A protein surface that mixes greasy and polar chemistry poses a two-part problem. A binder has to cover exposed hydrocarbon with side chains of the right shape, while leaving nearby charges and backbone groups with a partner or with access to water. The site here, on a Bro-N domain-containing protein, is such a surface, with aromatic and aliphatic residues beside a lysine-rich loop.

The target: MDSNIKLFESKKIRTYWDEAEEKWYFSVVDVIEALTDSANPRDYWFKMKKRVVLEDGIELSTICRQLKLLAPDGKMRQTDCADVQSLFRIIQSIPSPKAEPFKQWLAKVGYERVQEIQDPSQGLDRARENWRKLFVT

The starting design, a 73-residue minibinder: SSLWDRMPPDDREAYRYLREAMARHLENSPDLSREDRRLIRSMIRELDRLAYEEGSLSPEVFMYYSLELAAIV

All structures and binding changes below come from a computer model assessing predicted interfaces, not from measurements.

At the start, the binder's third helix makes most of the contacts. Its M63 and L67 lie against hydrophobic target residues, Y64 and E68 reach the target's loop, and E60 touches target W24 and V84. From the first helix, Y17 and L18 rest on target W105. Mutations always refer to the binder, and each round is compared with the working design, the best so far.

Round 1 tries S58E+Y64R+E68Y, and predicted binding is much weaker. Binder Y64 had lain against target L7, F8, T15 and F26, while E68 hydrogen-bonded to the backbone of target K12 and I13. Arginine puts a charge among greasy neighbors, and tyrosine replaces a compact acceptor with a bulky ring. Either seems a likelier cause than the change at loop residue S58, which had no lasting contact, but the model cannot place this variant reliably.

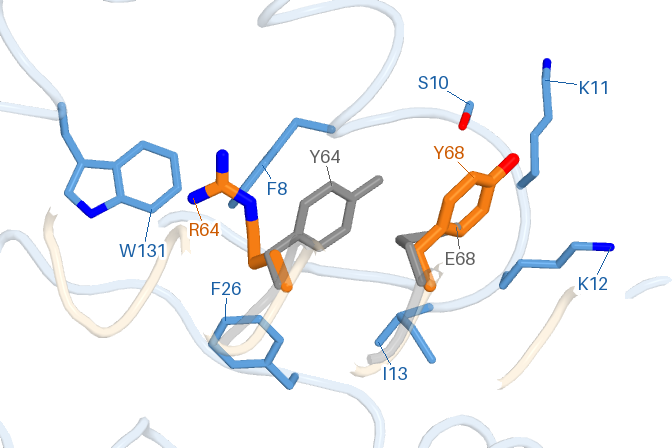
E68Y and Y64R overlaid on the earlier pose near target F8, K12, I13 and F26, with old side chains gray, new ones orange and target residues blue. Throughout, dashed lines are the polar contacts of just the one model drawn; only those that persist from model to model count as bonds in the text.

D11S+L67F+E68S, in round 2, ranks far worse and yields no dependable pose. Binder L67 had nestled among target I13, V31, L35 and F102. Phenylalanine is hydrophobic too but may be too broad, and serine may not reach the backbone that E68 bonded to. D11, on the first helix, had no regular partner.

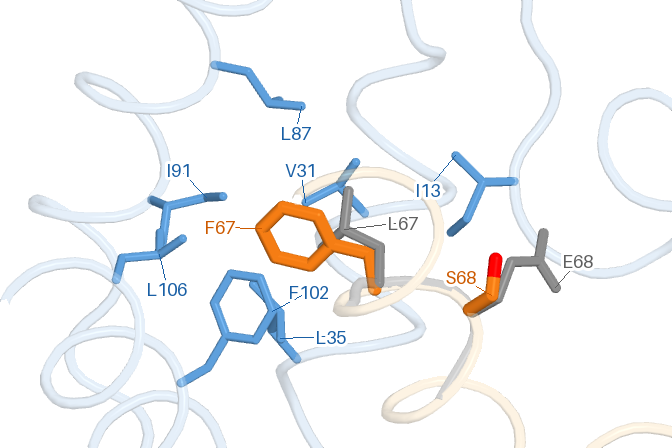
L67F and E68S overlaid on the earlier pose, with target I13, V31, L35 and F102.

For round 3, E13D+E60L+E68R, the predicted effect is strongly negative. Binder E13 only grazed target V109, and leucine might suit E60's neighbors, target W24 and V84. Arginine at 68 is more suspect, since it brings positive charge to target K12, though an uncertain pose leaves that untested.

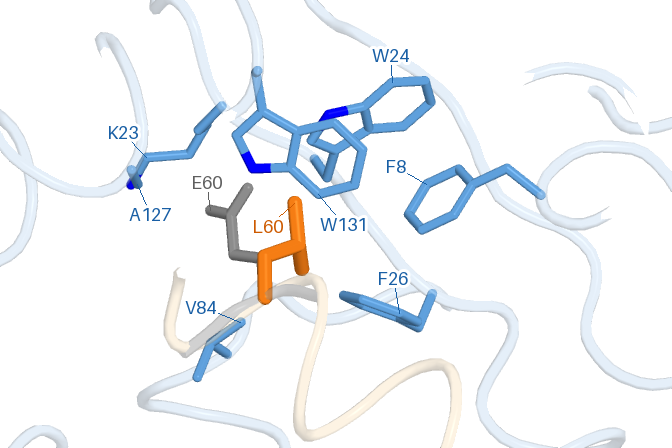
E60L overlaid on the earlier pose near target W24, F26 and V84.

Round 4 brings E54I+S58R+Y64F, with much lower predicted affinity and no trustworthy placement. Phenylalanine keeps the ring at 64 but drops the hydroxyl, a likely source of the hydrogen bond to target F8's backbone. Binder E54, on the second helix, and S58 had no persistent contacts, yet changing them makes the binder more positive, which could also matter near the target's lysines.

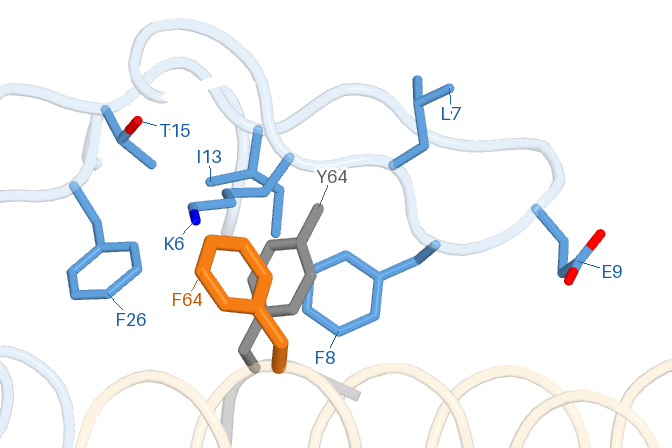
Y64F with target L7, F8, T15 and F26.

Round 5 tests S2N+D11E+R24E, which ranks better. These positions, near the binder's N-terminus and on its first helix, hold no steady contact before or after. The pose shifts, however, and second-helix E46 forms a salt bridge with target K6. A more negative binder may suit this lysine-bearing surface, but no single mutation can take the credit. All three enter the working design.

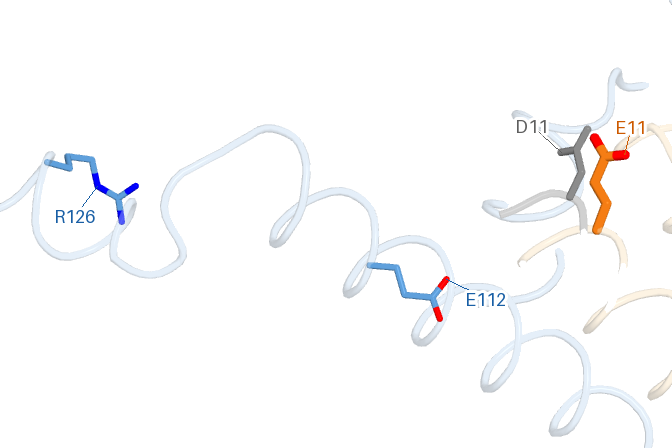
D11E with target E112 and R126.

With M63K+Y64N+E68A in round 6, predicted binding is far weaker, and the model finds no convincing complex. Binder M63 had been surrounded by target F26, L87, F88, I91 and F102, where a lysine would probably be costly to bury. The other mutations remove the ring at 64 and the side-chain acceptor at 68, disturbing three third-helix contacts at once.

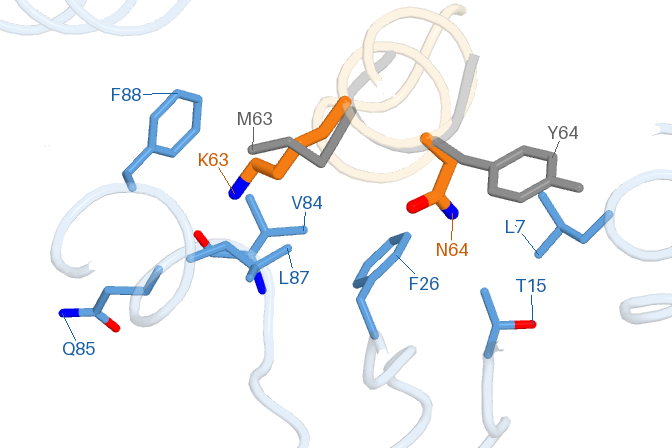
Y64N and M63K overlaid on the earlier pose, with target L7, F26, L87 and F88.

D10A+E60Q+L67Q, round 7, has a large negative predicted effect and leaves the pose unresolved. First-helix D10 had no stable contact, and E60Q removes a charge while keeping the shape. L67Q looks the harshest, because target I13, V31, L35 and F102 offer a polar amide little to bond with.

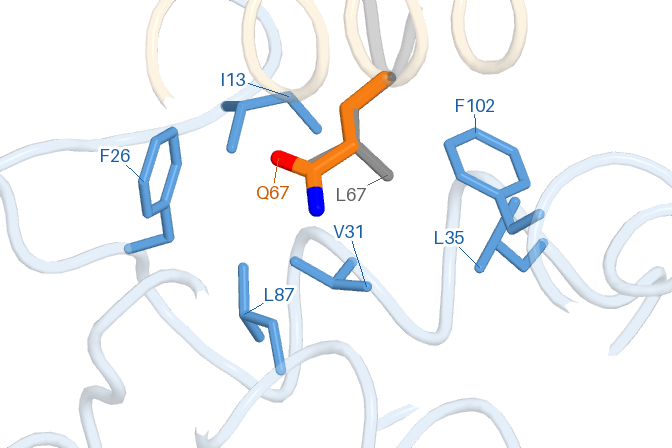
L67Q overlaid on the earlier pose among target I13, V31, L35 and F102.

Round 8, E13Q+E68D+A70S, ranks much worse, with no reliable structure to inspect. Binder E13 by now forms a salt bridge with target K108, which glutamine cannot keep, although it would ease repulsion from target E112. Aspartate at 68 retains the charge but shortens the reach to the target's backbone. Serine adds polarity where third-helix A70 brushed target A34, L35 and K98.

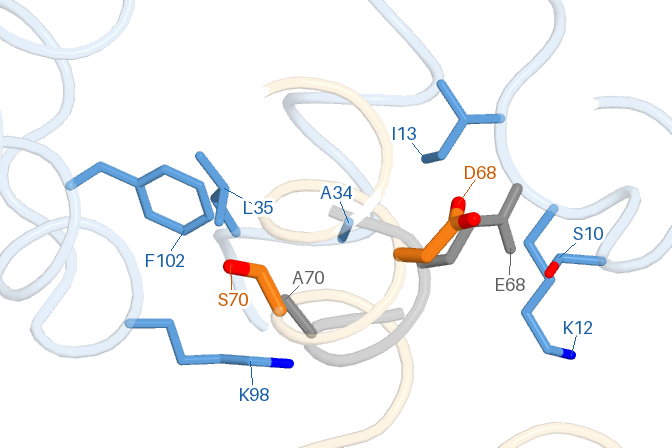
E68D and A70S overlaid on the earlier pose near target K12, I13, A34 and L35.

Round 9 introduces E11S+E60D+V61A, and predicted affinity is higher. Binder D60 keeps the contacts with target W24 and V84 and adds a hydrogen bond to the W24 backbone. A61 touches target N4, where valine had no steady contact, while position 11 remains unengaged. The pose shifts, bringing second-helix L39 and M43 onto target F8 and L50 onto target N4, though E46 loses its salt bridge. Smaller side chains at the start of the third helix may let the binder settle differently. The three mutations are carried forward together.

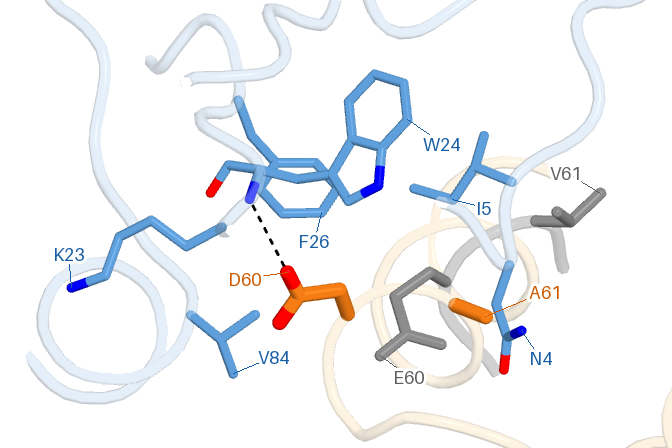
E60D and V61A with target N4, I5, W24 and V84.

Round 10 makes the single reversal S11E, and predicted binding is stronger. Neither residue has a lasting target contact. Elsewhere, binder E35 gains target S10 and Y64 gains target L7, while target N4 loses its contact with L50 and its bond to the S58 backbone. The contacts do not readily explain the gain, though glutamate's charge or its greater helix preference might. E11 joins the working design.

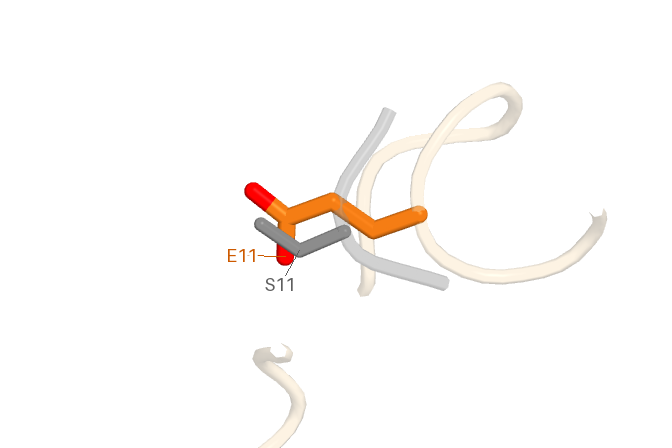
S11E, with no target residue near enough to draw.

In round 11, A14M+Y17F+A61N ranks far worse. First-helix positions 14 and 17 were clear of the target in the working design. Now M14 meets target W24 and V84, F17 meets target F88, W105, V109 and R113, and position 61 loses its light touch on target N4 and I5. This is a different pose, so the added grease may be drawing the binder into a poorer arrangement.

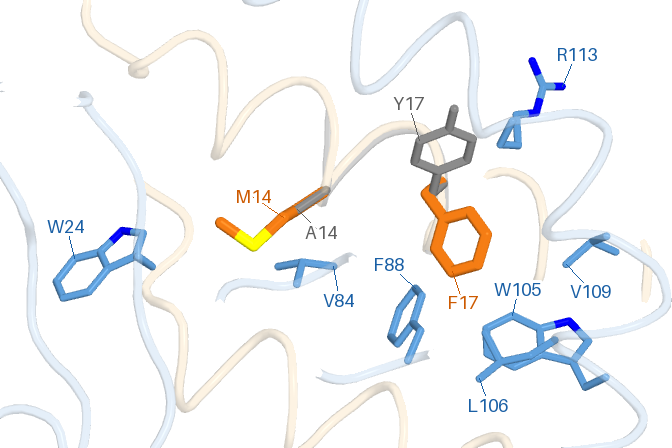
Y17F and A14M, with the old binder overlaid on the new pose, near target W24, V84, F88 and W105.

Predicted affinity is much lower for round 12's Y64N+S66L+I72G, and its placement is uncertain. Asparagine cannot cover target I5, L7, T15 and F26 as Y64 did. Leucine may crowd target F102, which S66 touched, and glycine both removes the side chain resting on target K12 and tends to loosen a helix.

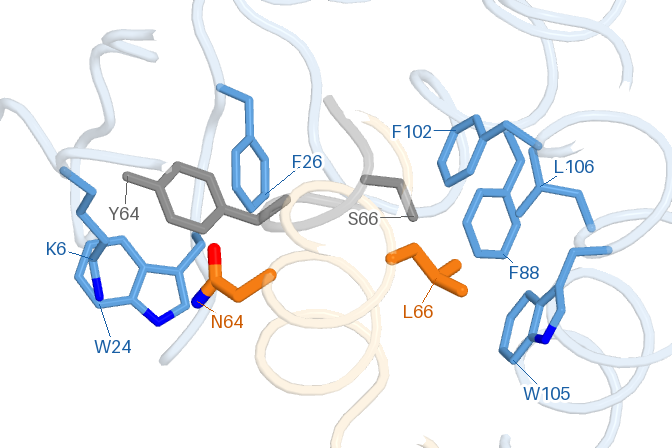
Y64N and S66L with target F26, F88, F102 and W105.

Round 13 combines Y17R+L39K+P59Q, for a strongly negative predicted effect and no credible pose. Lysine puts a charge where binder L39 covered target F8. Y17 had no regular contact and P59 only skimmed target V84, but proline often suits the start of a helix, so its loss could matter indirectly.

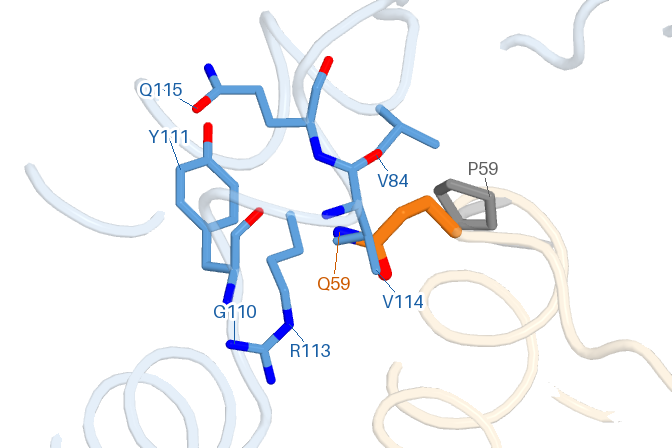
P59Q overlaid on the earlier pose near target V84, Y111 and R113.

D10E+L18F+P59G, in round 14, ranks much worse, and the model cannot settle on a complex. Binder D10 and L18 had no steady contacts and P59 hardly any, so the interface offers little explanation. A flexible glycine or a larger ring at 18 might disturb the binder's own fold.

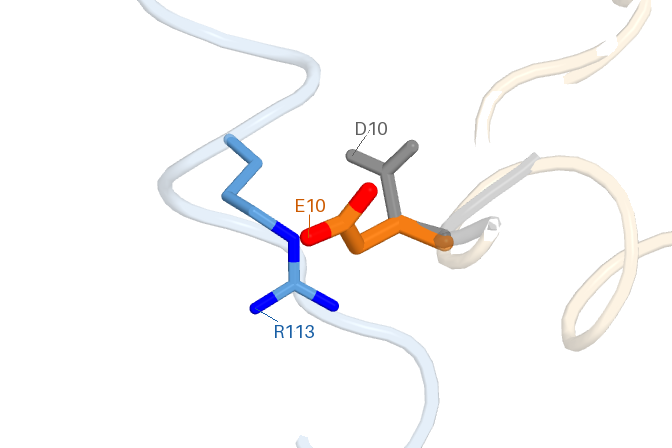
D10E overlaid on the earlier pose near target R113.

Round 15 changes only L67D, and predicted binding is far weaker. The leucine filled the space among target I13, V31, L35 and F102, and with aspartate no reliable pose remains. Here the loss belongs to one mutation, probably because it gives up hydrophobic packing and asks a carboxylate to shed water without a partner. That fits the glutamine result, while the phenylalanine variant hints that shape matters too.

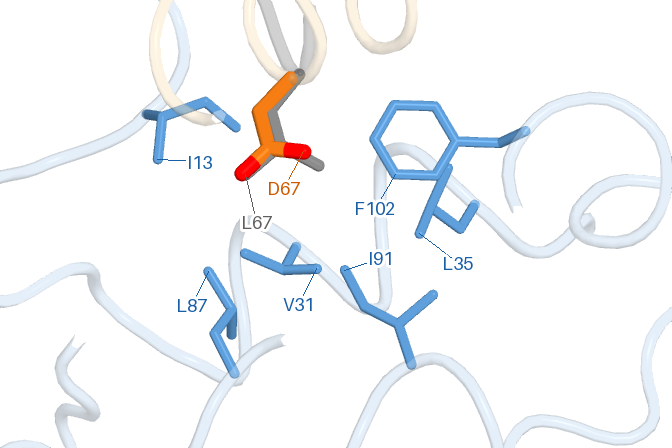
L67D overlaid on the earlier pose among target I13, V31, L35 and F102.

Round 16 tries Y17F+D60K+A61N, and the predicted effect is negative. Binder K60 still touches target W24 and V84, but trades the W24 backbone bond for a salt bridge to target D2 and bonds to the backbone of target D2 and N4. F17 reaches target W105, and N61 makes only glancing contact. Meanwhile, S58 switches from target N4 to D2, and M63 loses target V84. The new polar contacts apparently do not repay what is displaced.

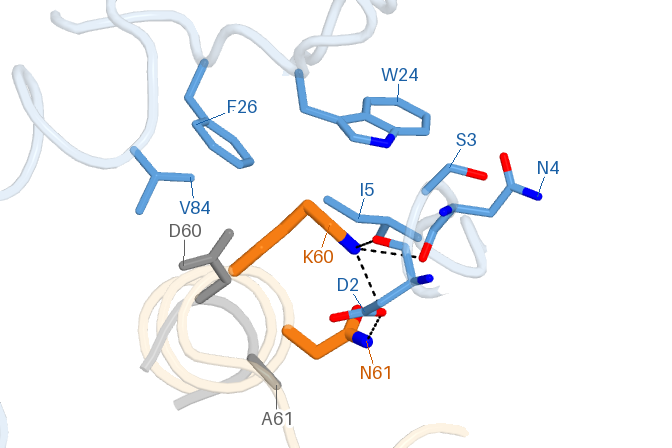
D60K and A61N with target D2, N4, W24 and V84.

For L39D+S42A+E68N in round 17, predicted affinity is lower. Binder N68 keeps the hydrogen bonds to the backbone of target K12 and I13, so these do not require a charge, but it no longer lies along target K11 and K12. On the second helix, D39 stays against target F8 and bonds to target S10, while A42 loses F8. Poorer cover of that ring and the lost acid beside the lysines could both contribute.

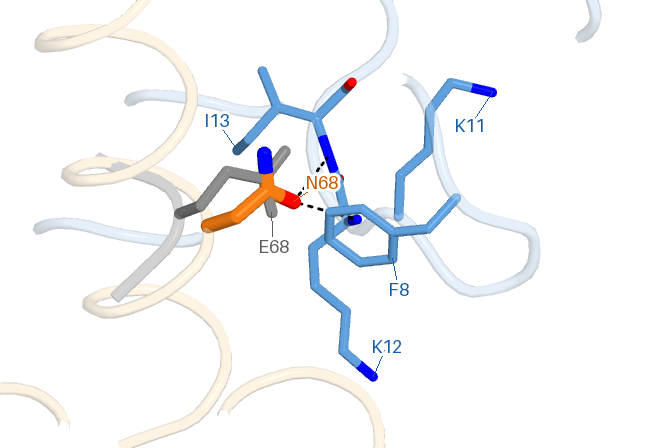
E68N with target F8, K11, K12 and I13.

Round 18, S58N+A61S+Y64K, ranks far worse. Of the tyrosine's partners, binder K64 keeps only target F26, losing I5, L7 and T15. Positions 58 and 61 both let go of target N4, and as the pose shifts, binder E46 and Y65 release target K6. A thin, charged chain seems a poor substitute for a broad ring, though it does not act alone here.

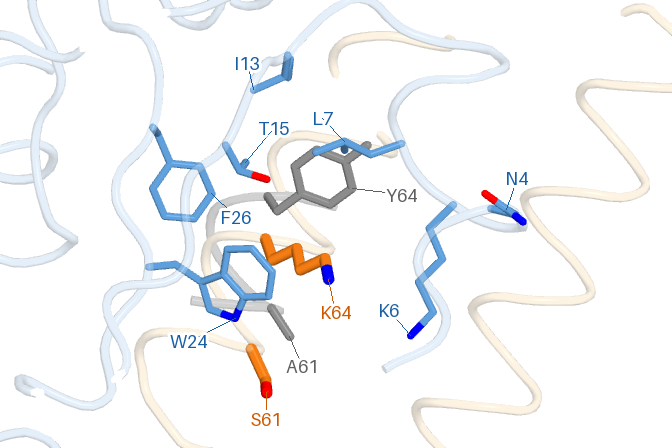
Y64K and A61S with target N4, L7, T15 and F26.

With A14K+A61Y+M63V in round 19, predicted binding is much weaker. Binder M63 had reached target V84, L87, F88, I91 and F102, whereas the shorter valine touches only F88. Y61 just brushes target K6 and W24 despite its bulk, and K14 picks up target W105. The pose shifts and S58 loses its bond to target N4, consistent with too little reach at 63 and perhaps too much bulk at 61.

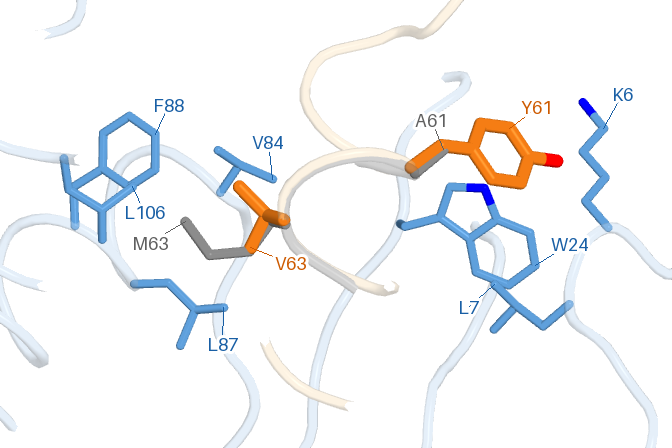
M63V and A61Y, with the old binder overlaid on the new pose, near target K6, W24, L87 and F88.

The best design overall is the one from round 10, which differs from the start by S2N+D11E+R24E+E60D+V61A. It ranks far better than the starting design, and its interface is predicted with confidence.

Its sequence: SNLWDRMPPDEREAYRYLREAMAEHLENSPDLSREDRRLIRSMIRELDRLAYEEGSLSPDAFMYYSLELAAIV

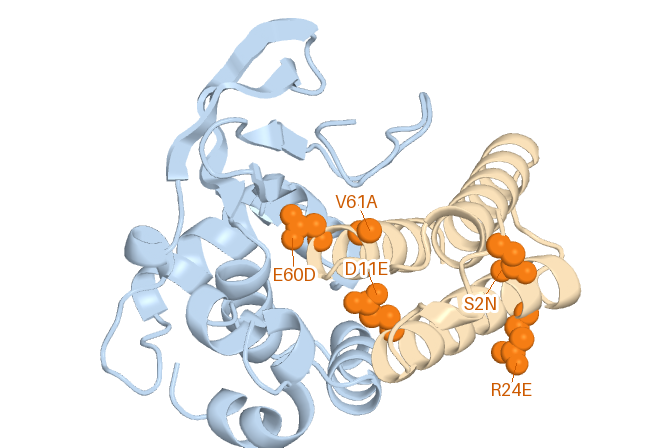
The final complex, with the target pale blue, the binder pale orange and side chains that differ from the start as orange spheres.

For this target, the predictions favor a hydrophobic center on the binder's third helix: leucine at 67 among target I13, V31, L35 and F102, a long, flexible methionine at 63 reaching target L87, F88 and I91, and tyrosine at 64 over target I5, L7, T15 and F26. Around it, they favor glutamate at 68 for the backbone of target K12 and I13, and aspartate at 60 for the backbone of target W24, with a small alanine beside it at 61. Binder S58 bonds to target N4, while the second helix covers target F8 with L39, S42 and M43 and sets D36 against target K12. Away from the interface, glutamate is preferred to serine at 11.

The predictions argue against charged or polar residues in the hydrophobic center, shorter side chains at 63 or 68, and extra grease on the first helix. Only the preferences at 11 and 67 were isolated by single mutations, so the rest are inferences from combined changes.